# Nanobody variants against a Chloroflexota response regulator

The target is a response regulator transcription factor from a Chloroflexota bacterium.

Target sequence: MEPVTVLIVDDCPAARDGIRSILKTHADIRVVGEAEDALSGLEQALRLKPRIVLMDFQMPGTDVAEATRLVKESSPGTKVLGMLVHSAHIAPALAAGADGYLMKDAGRRELCRKILETAGGF

Starting nanobody, numbered sequentially along the chain: QVQLVETGGGLVQAGGSLRLSCAASGRSISRYNMAWFRQAPGTEREFVALIFPRDAAIYADSVKGRFVISRDNDKNMAYLQMNSLKSEDTAIYYCGAPDYRILSGVLKAGGYEYWGQGTQVTVSS

This is the structural model for those sequences.
Amino acid sequence: MEPVTVLIVDDCPAARDGIRSILKTHADIRVVGEAEDALSGLEQALRLKPRIVLMDFQMPGTDVAEATRLVKESSPGTKVLGMLVHSAHIAPALAAGADGYLMKDAGRRELCRKILETAGGF
Amino acid sequence: QVQLVETGGGLVQAGGSLRLSCAASGRSISRYNMAWFRQAPGTEREFVALIFPRDAAIYADSVKGRFVISRDNDKNMAYLQMNSLKSEDTAIYYCGAPDYRILSGVLKAGGYEYWGQGTQVTVSS
């Protein structure tokens, strides 16, 4: 069984480190890359074709919605999981084409569960 | 700042091929996305293709499967291979480069600060 490949897109190094630390403990998940902005995230998603992109929807100075649309159009096997701080951003993330969302304060079990659920379509 | 010069345009019959070149000087393109746009009479510049520094590419729906964008960072060049040309592809083709690495506007002319003079591509039936 192949692990679910994940690309982390978040401008905060501590957030990326925390997510990576959580995901490395789960045998069915593999982080294949990290990006610090939406442009780099889009480029890496097209190159690496991960199963899941964890996309921080709070990144400043960038069009995360446009990046999400382009990922969905240009890498159709890739699912985008929106990482959110406030529930007010749920509707905008889904409207941009995210396949799901998770609040950034969710625990490690919920993060891993949501990744596997989103990748499998279960 | 960067100077861009397009070459390779010309007259071609429908179904034919052309290869456009964009020579850059004044700045290495190696860390920047490069793009091709086109403009037919009476229209605004239309996105054609974009290539990222590590060769991932995005194409307009109208050219997918027919055009291939590429780059040679050592020569400071970008290219557009145009195959299966149609009369609708007739336009002046422009190579564009951004001032900064910003996603906003990456598929729009406004996201690009530097342009060449353009090269005419004419597709006859």

Every structure, gain and loss described here is a computational estimate, not a measurement.

## Phe52Trp and Pro53Thr

The complex with the binder bearing Phe52Trp and Pro53Thr is likely far looser than with the starting design, our first template. In the template's CDR2, Phe52 packs against the target's helical residues Leu39, Leu42 and Glu43, while Pro53 grazes Glu43. The variant cannot be placed reliably on the target. Tryptophan may be too bulky, or losing proline may relax the loop, but the paired mutations cannot be judged separately.

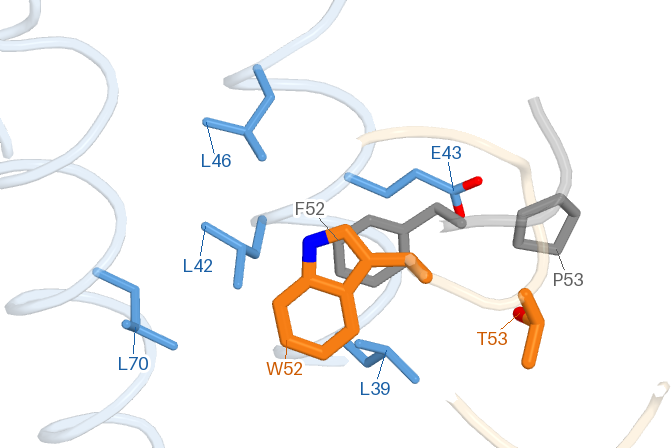
Phe52Trp and Pro53Thr near target Leu39, Leu42, Glu43, Leu46 and Leu70, with old side chains gray, new ones orange and target residues blue. These views use one predicted model apiece and draw its polar contacts as dashes; the text counts only contacts that most of the models share.

## Pro53Lys and Ile58Val

Checked in silico, Pro53Lys with Ile58Val looks like a large downgrade. Binder Ile58, also in CDR2, rests on target Leu46 in the template, and valine offers one carbon less to that contact. Lysine replaces the rigid proline beside target Glu43 with a flexible, charged chain. No dependable pose emerges, so either change could be responsible. The template stays.

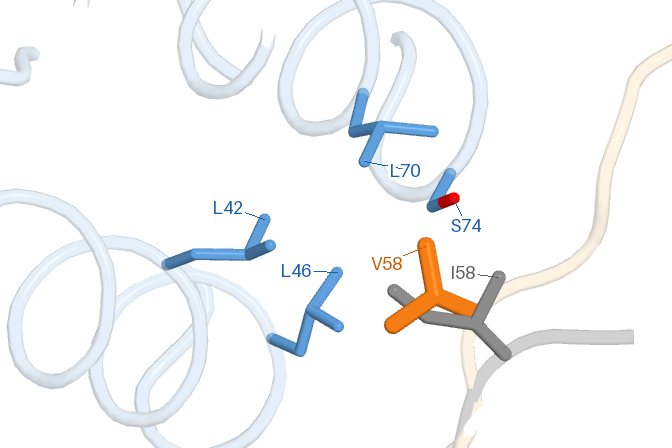
Ile58Val with target Leu42, Leu46, Leu70 and Ser74.

## Leu107Lys and Glu113Gln

For the Leu107Lys, Glu113Gln variant, the predicted affinity improves. In CDR3, binder Leu107 packs on target Leu70, whereas the new lysine forms a salt bridge with target Glu73. Position 113 has no lasting target contact as either residue.

CDR2 settles differently too. Binder Pro53 now packs on target Leu39, and the backbones of binder Asp55 and Ala56 hydrogen-bond to target Glu43. Binder Arg54 no longer sits close to the like-charged target Arg47, while binder Leu103 loses target Ala38. The salt bridge and new hydrogen bonds plausibly explain the gain, though neither mutation is tested alone. Both enter the template.

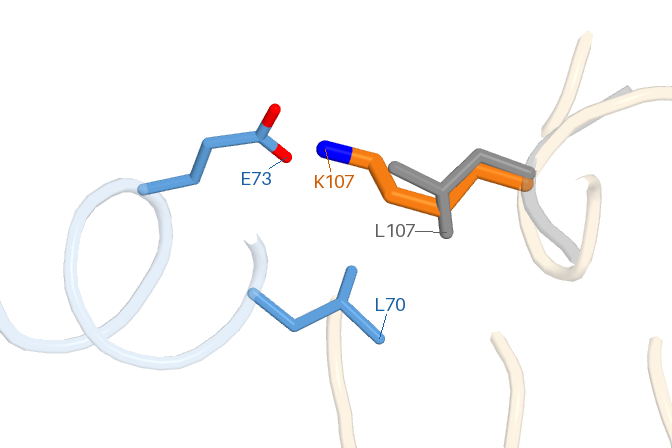
Leu107Lys with target Leu70 and Glu73, the old binder overlaid on the new pose.

## Tyr100Lys and Ser104Arg

With Tyr100Lys and Ser104Arg, the complex is likely tighter than with the template. Neither tyrosine nor lysine at CDR3 position 100 holds a steady contact here. Binder Ser104 brushes target Glu66, and arginine brushes both Glu66 and Asp63, which lies in a target loop. Such light contacts do not explain the gain, although added positive charge may suit this acidic surface. Both mutations are carried forward.

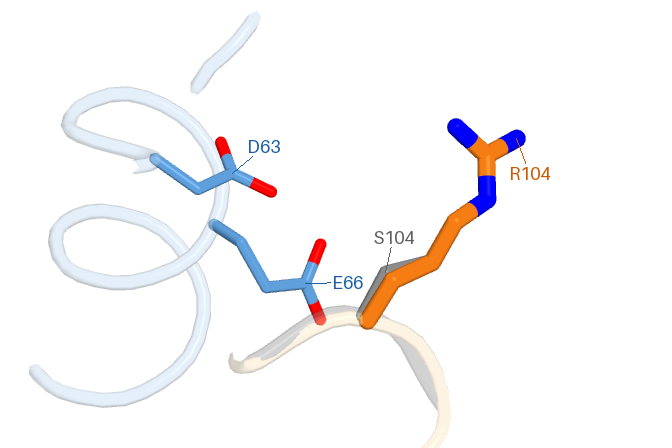
Ser104Arg with target Asp63 and Glu66.

## Ile58Asn and Leu103Lys

Computationally, Ile58Asn with Leu103Lys looks like a major step down. In the current template, binder Ile58 packs on target Leu46 and Ser74, and CDR3's Leu103 lies against target Leu42, Glu66 and Ala67. The variant has no trustworthy pose. Both mutations put polar groups where hydrocarbon was packed, and burying such groups costs their interactions with water. Neither is kept.

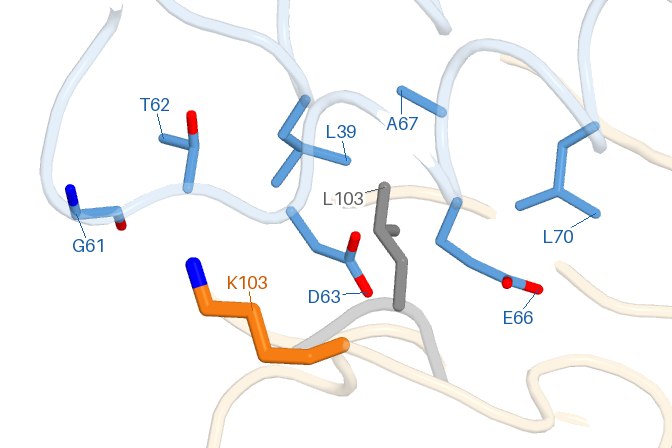
Leu103Lys with target Leu39, Asp63, Glu66, Ala67 and Leu70, the variant overlaid on the template's pose.

## Arg54Leu and Arg104Ser

For the Arg54Leu, Arg104Ser variant, the computed affinity declines. Leucine at binder position 54 keeps arginine's packing on target Glu43, along with the backbone hydrogen bond to it. The restored Ser104 only skims target Thr62 and Glu66, and binder Leu103 gains a backbone hydrogen bond to target Asp63.

The contacts therefore give no clear reason for the decline. Removing two positive charges near acidic residues is a possible cause, consistent with the gain when Arg104 and Lys100 arrived. The template is unchanged.

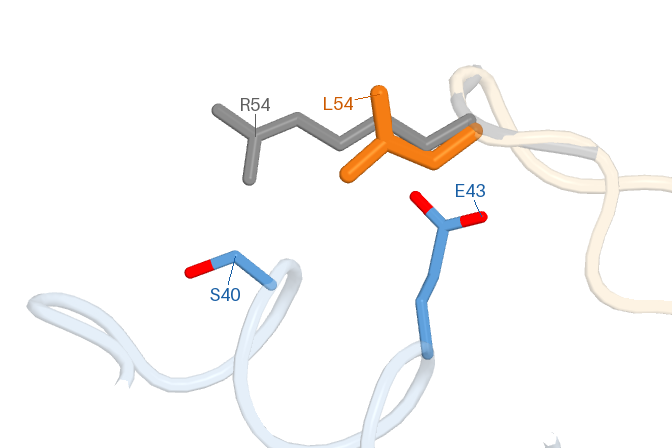
Arg54Leu with target Ser40 and Glu43.

## Asp55Gly and Pro98Val

The binder bearing Asp55Gly and Pro98Val likely forms a tighter complex than the template does. Binder position 55 hydrogen-bonds to target Glu43 through its backbone, so glycine preserves the bond while removing a negative charge near the glutamate. Glycine may also ease the loop's turn. CDR3 position 98 stays out of steady contact, but nearby Lys100 now packs on target Leu39. Either mutation could contribute, and both join the template.

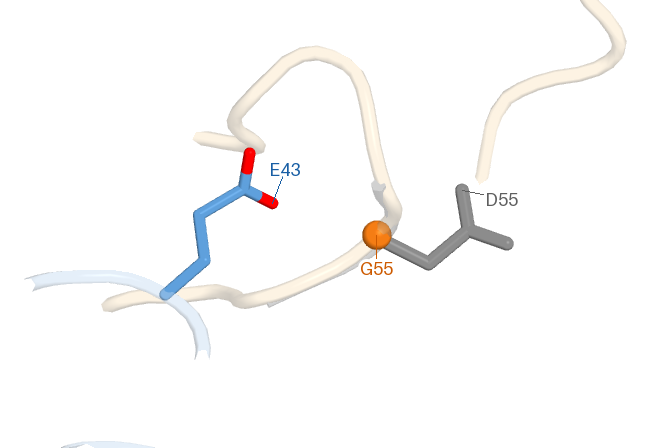
Asp55Gly with target Glu43.

## Phe52Tyr and Pro53Phe

In silico, Phe52Tyr with Pro53Phe looks like a severe downgrade. The template's Phe52 now packs on target Leu39, Leu42, Glu43 and Leu46, with Pro53 beside it on Leu39. Tyrosine adds a hydroxyl in a largely nonpolar site, and phenylalanine replaces a compact loop constraint with a large ring. Crowding or a changed loop shape may be at work, but the variant's placement is too uncertain to tell. Both mutations are dropped.

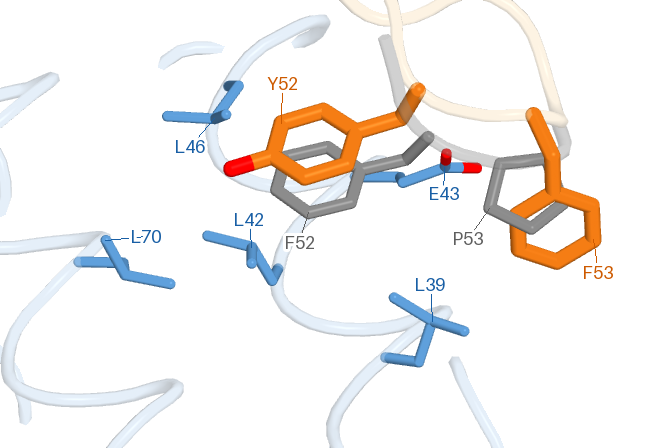
Phe52Tyr and Pro53Phe with target Leu39, Leu42, Glu43, Leu46 and Leu70.

## Arg54Pro and Ala56Asn

For the Arg54Pro, Ala56Asn variant, the predicted affinity falls sharply. In the template, both binder positions pack on target Glu43 and hydrogen-bond to it through the backbone, and Ala56 also meets target Leu46. Proline has no amide hydrogen to donate, while asparagine is larger and more polar than alanine. Either could disturb the hold on Glu43, though no reliable pose is available to show it. The template stands.

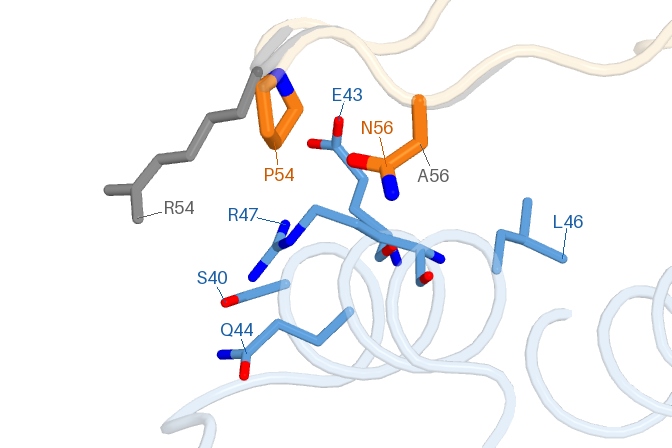
Arg54Pro and Ala56Asn with target Ser40, Glu43, Leu46 and Arg47, the variant overlaid on the template's pose.

## Phe52Val and Lys100Arg

With Phe52Val and Lys100Arg, the complex is likely much looser than with the template. Binder Val52 retains target Leu39 and Glu43 but no longer reaches Leu42 or Leu46. Binder Arg100 packs on Leu39 as lysine did. Although binder Ile58 picks up target Leu70, the backbone hydrogen bonds from positions 54, 55 and 56 to Glu43 all disappear. This suggests that the phenyl ring helps seat CDR2, though a contribution from Lys100Arg cannot be excluded. The variant is set aside.

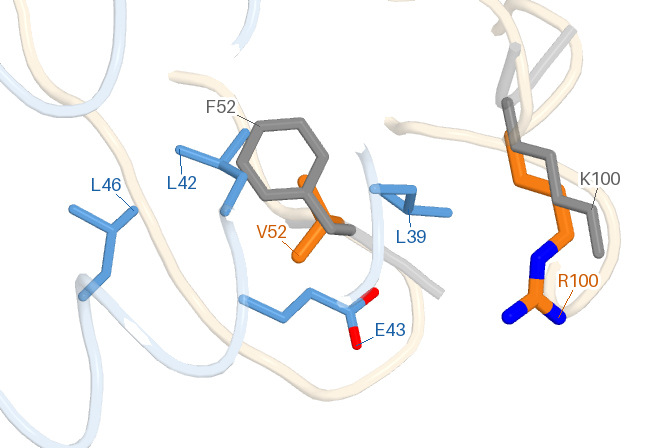
Phe52Val and Lys100Arg with target Leu39, Leu42, Glu43 and Leu46.

## Phe52Glu and Arg101Lys

Modelled together, Phe52Glu and Arg101Lys look like a large downgrade. The binder adopts a different pose. Its Glu52 gives up target Leu42, Glu43 and Leu46 and packs on Asp37, Leu39 and Ser40, hydrogen-bonding to the serine's side chain and backbone. This brings it close to the negative charge of Asp37. In CDR3, Arg101 only grazes target Asp63, and lysine just grazes Gly61 and Asp63. The new hydrogen bonds apparently cannot offset lost hydrophobic packing and added repulsion. Neither mutation is kept.

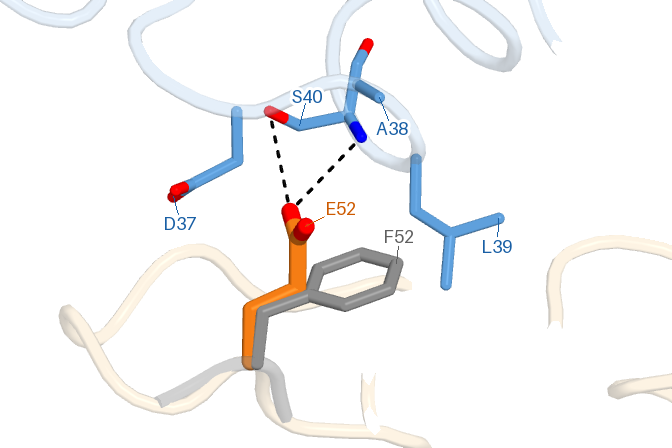
Phe52Glu with target Asp37, Ala38, Leu39 and Ser40, the old binder overlaid on the new pose.

## Ala57Ser and Leu103Tyr

For the Ala57Ser, Leu103Tyr variant, the expected affinity declines. CDR2 position 57 touches target Leu46 only lightly as either residue. Binder Tyr103 leaves target Leu42 and packs on Ala38, Leu39, Asp63 and Glu66, with hydrogen bonds to Glu66 and the backbones of Asp63 and Ala67. Binder Lys107 also gains packing on target Leu70.

CDR2, however, slips. Its Pro53 loses target Leu39, and its Arg54 lets go of Glu43 and lies against the like-charged Arg47. A larger side chain in one loop may be displacing the other. The template is retained.

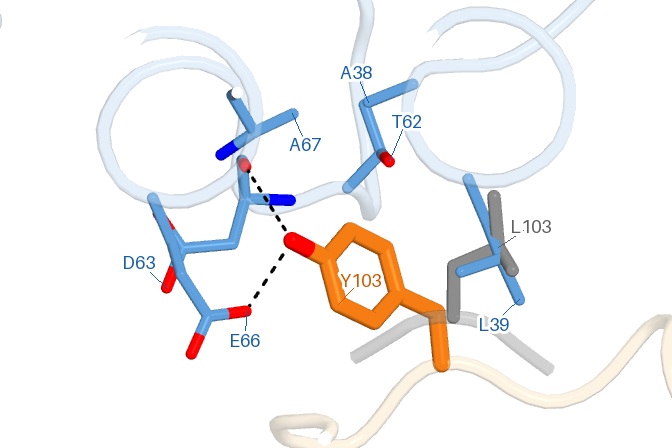
Leu103Tyr with target Ala38, Leu39, Asp63, Glu66 and Ala67, the old binder overlaid on the new pose.

## Phe52Thr and Pro53Tyr

The complex with the binder bearing Phe52Thr and Pro53Tyr is likely far looser than with the template. Binder Thr52 merely brushes target Glu43, abandoning the leucines that phenylalanine covered. Binder Tyr53 packs on target Leu39 as proline did, and binder Leu103 gains that contact while Lys100 loses it. A ring at position 53 thus does not appear to substitute for one at 52. The variant is discarded.

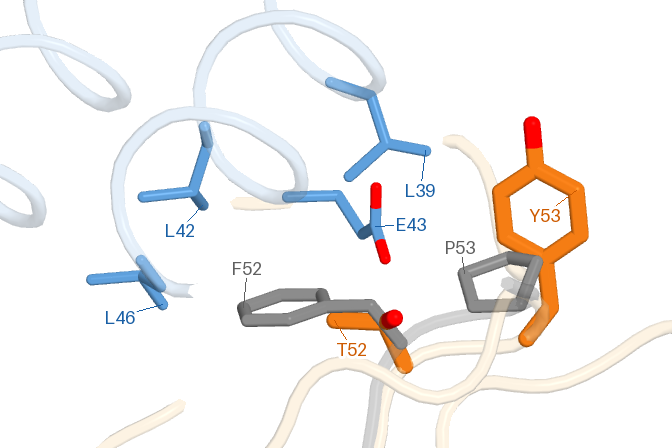
Phe52Thr and Pro53Tyr with target Leu39, Leu42, Glu43 and Leu46.

## Arg54Lys and Leu103Phe

Checked computationally, Arg54Lys with Leu103Phe looks like a steep downgrade. Binder Phe103 keeps leucine's partners and adds target Ala38, Leu39 and Asp63, while binder Lys107 gains Leu70. Yet binder Lys54 leaves target Glu43 for the positively charged Arg47. Binder Gly55 and Ala56 lose their hydrogen bonds to Glu43, and Pro53 loses Leu39.

A similar shift accompanies Tyr103 with Arg54 intact, which suggests that an aromatic ring at 103 unseats CDR2. Broader packing at one position need not improve the whole interface. The template stays.

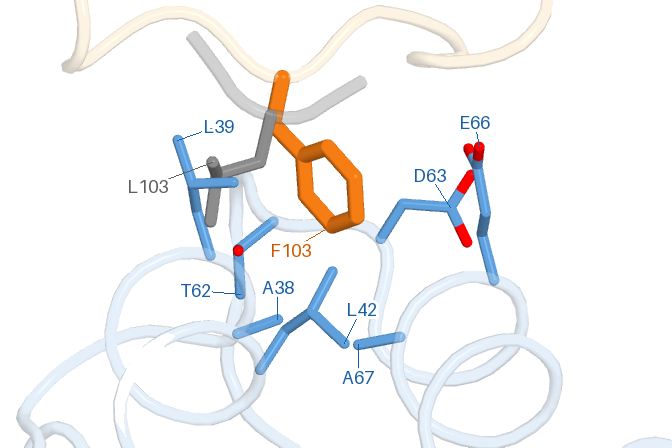
Leu103Phe with target Ala38, Leu39, Leu42, Asp63, Glu66 and Ala67.

## Leu103Val and Lys107Arg

For the Leu103Val, Lys107Arg variant, the predicted affinity drops steeply. The shorter binder Val103 packs on target Thr62 and Glu66, losing Leu42 and Ala67. Binder Arg107 keeps a positive charge but only skims target Glu73 and Ser74, without the salt bridge. Both mutations look conservative, yet each position loses an interaction that probably depends on side-chain shape. Neither is carried forward.

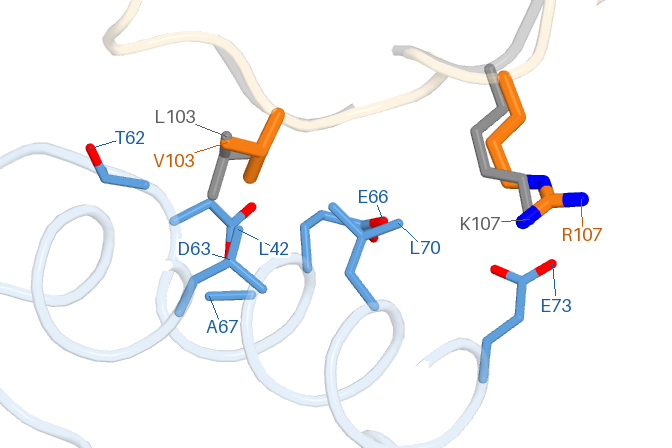
Leu103Val and Lys107Arg with target Leu42, Thr62, Glu66, Ala67 and Glu73.

## Ile58Asn and Arg104His

With Ile58Asn and Arg104His, the complex is likely much looser than with the template. Binder Asn58 hydrogen-bonds to target Ser74 but gives up isoleucine's packing on Leu46 and Ser74. Binder His104 touches target Asp63 and Glu66 as lightly as arginine did, although histidine is mostly uncharged at neutral pH. Lost hydrophobic cover and lost charge may both matter. These mutations are not kept.

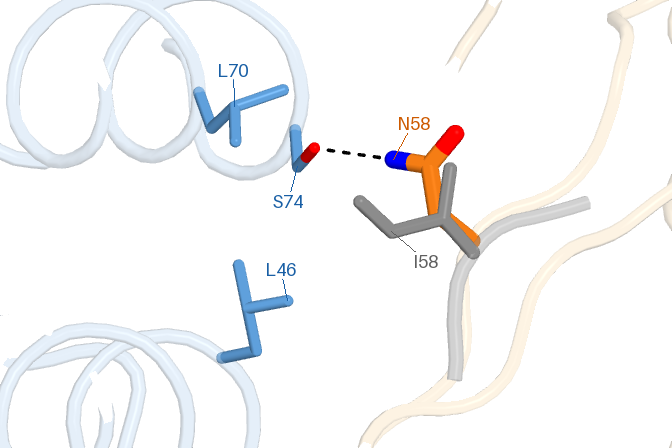
Ile58Asn with target Leu46, Leu70 and Ser74.

## The final design

The best design overall carries Asp55Gly, Pro98Val, Tyr100Lys, Ser104Arg, Leu107Lys and Glu113Gln. It is predicted to bind far better than the starting nanobody, and its interface is modelled with confidence.

Final sequence: QVQLVETGGGLVQAGGSLRLSCAASGRSISRYNMAWFRQAPGTEREFVALIFPRGAAIYADSVKGRFVISRDNDKNMAYLQMNSLKSEDTAIYYCGAVDKRILRGVKKAGGYQYWGQGTQVTVSS

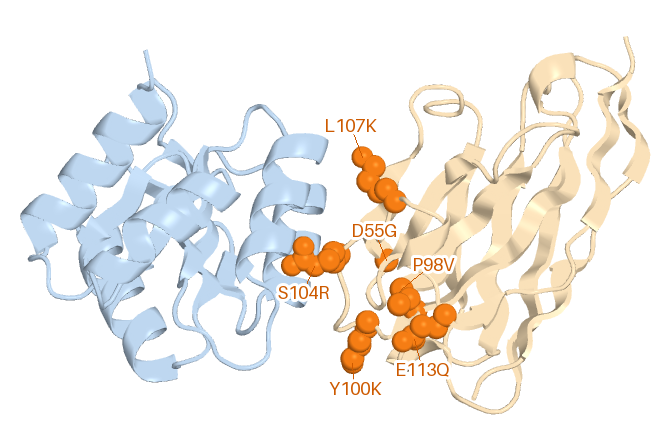
The final complex, with the target pale blue, the binder pale orange and side chains that differ from the start as orange spheres.

## What the target wants from a binder

The predictions favor well-fitted hydrophobic side chains on the target's helical face. Binder Phe52 covers Leu39, Leu42, Glu43 and Leu46, with Pro53 and Lys100 also packing on Leu39. Binder Ile58 rests on Leu46 and Ser74, Leu103 on Leu42, Glu66 and Ala67, and Val106 on Leu70. Every variant replacing Phe52, Pro53, Ile58 or Leu103 fares worse, although each carries two mutations. Position 103 seems to need a medium-sized aliphatic chain, since shorter, aromatic and charged replacements all accompany predicted losses.

Around this core, the predictions favor a CDR2 backbone that hydrogen-bonds to target Glu43 from positions 54 to 56, with small residues at 55 and 56. They also favor lysine at 107 to pair with target Glu73 and, less certainly, positive charge at 54, 100 and 104.

They argue against proline at 54, polar replacements in the hydrophobic core, acidic side chains near the target's carboxylates, and shifts that push a positive residue toward target Arg47. New contacts appear to be a poor trade when they cost the core packing or the hold on Glu43.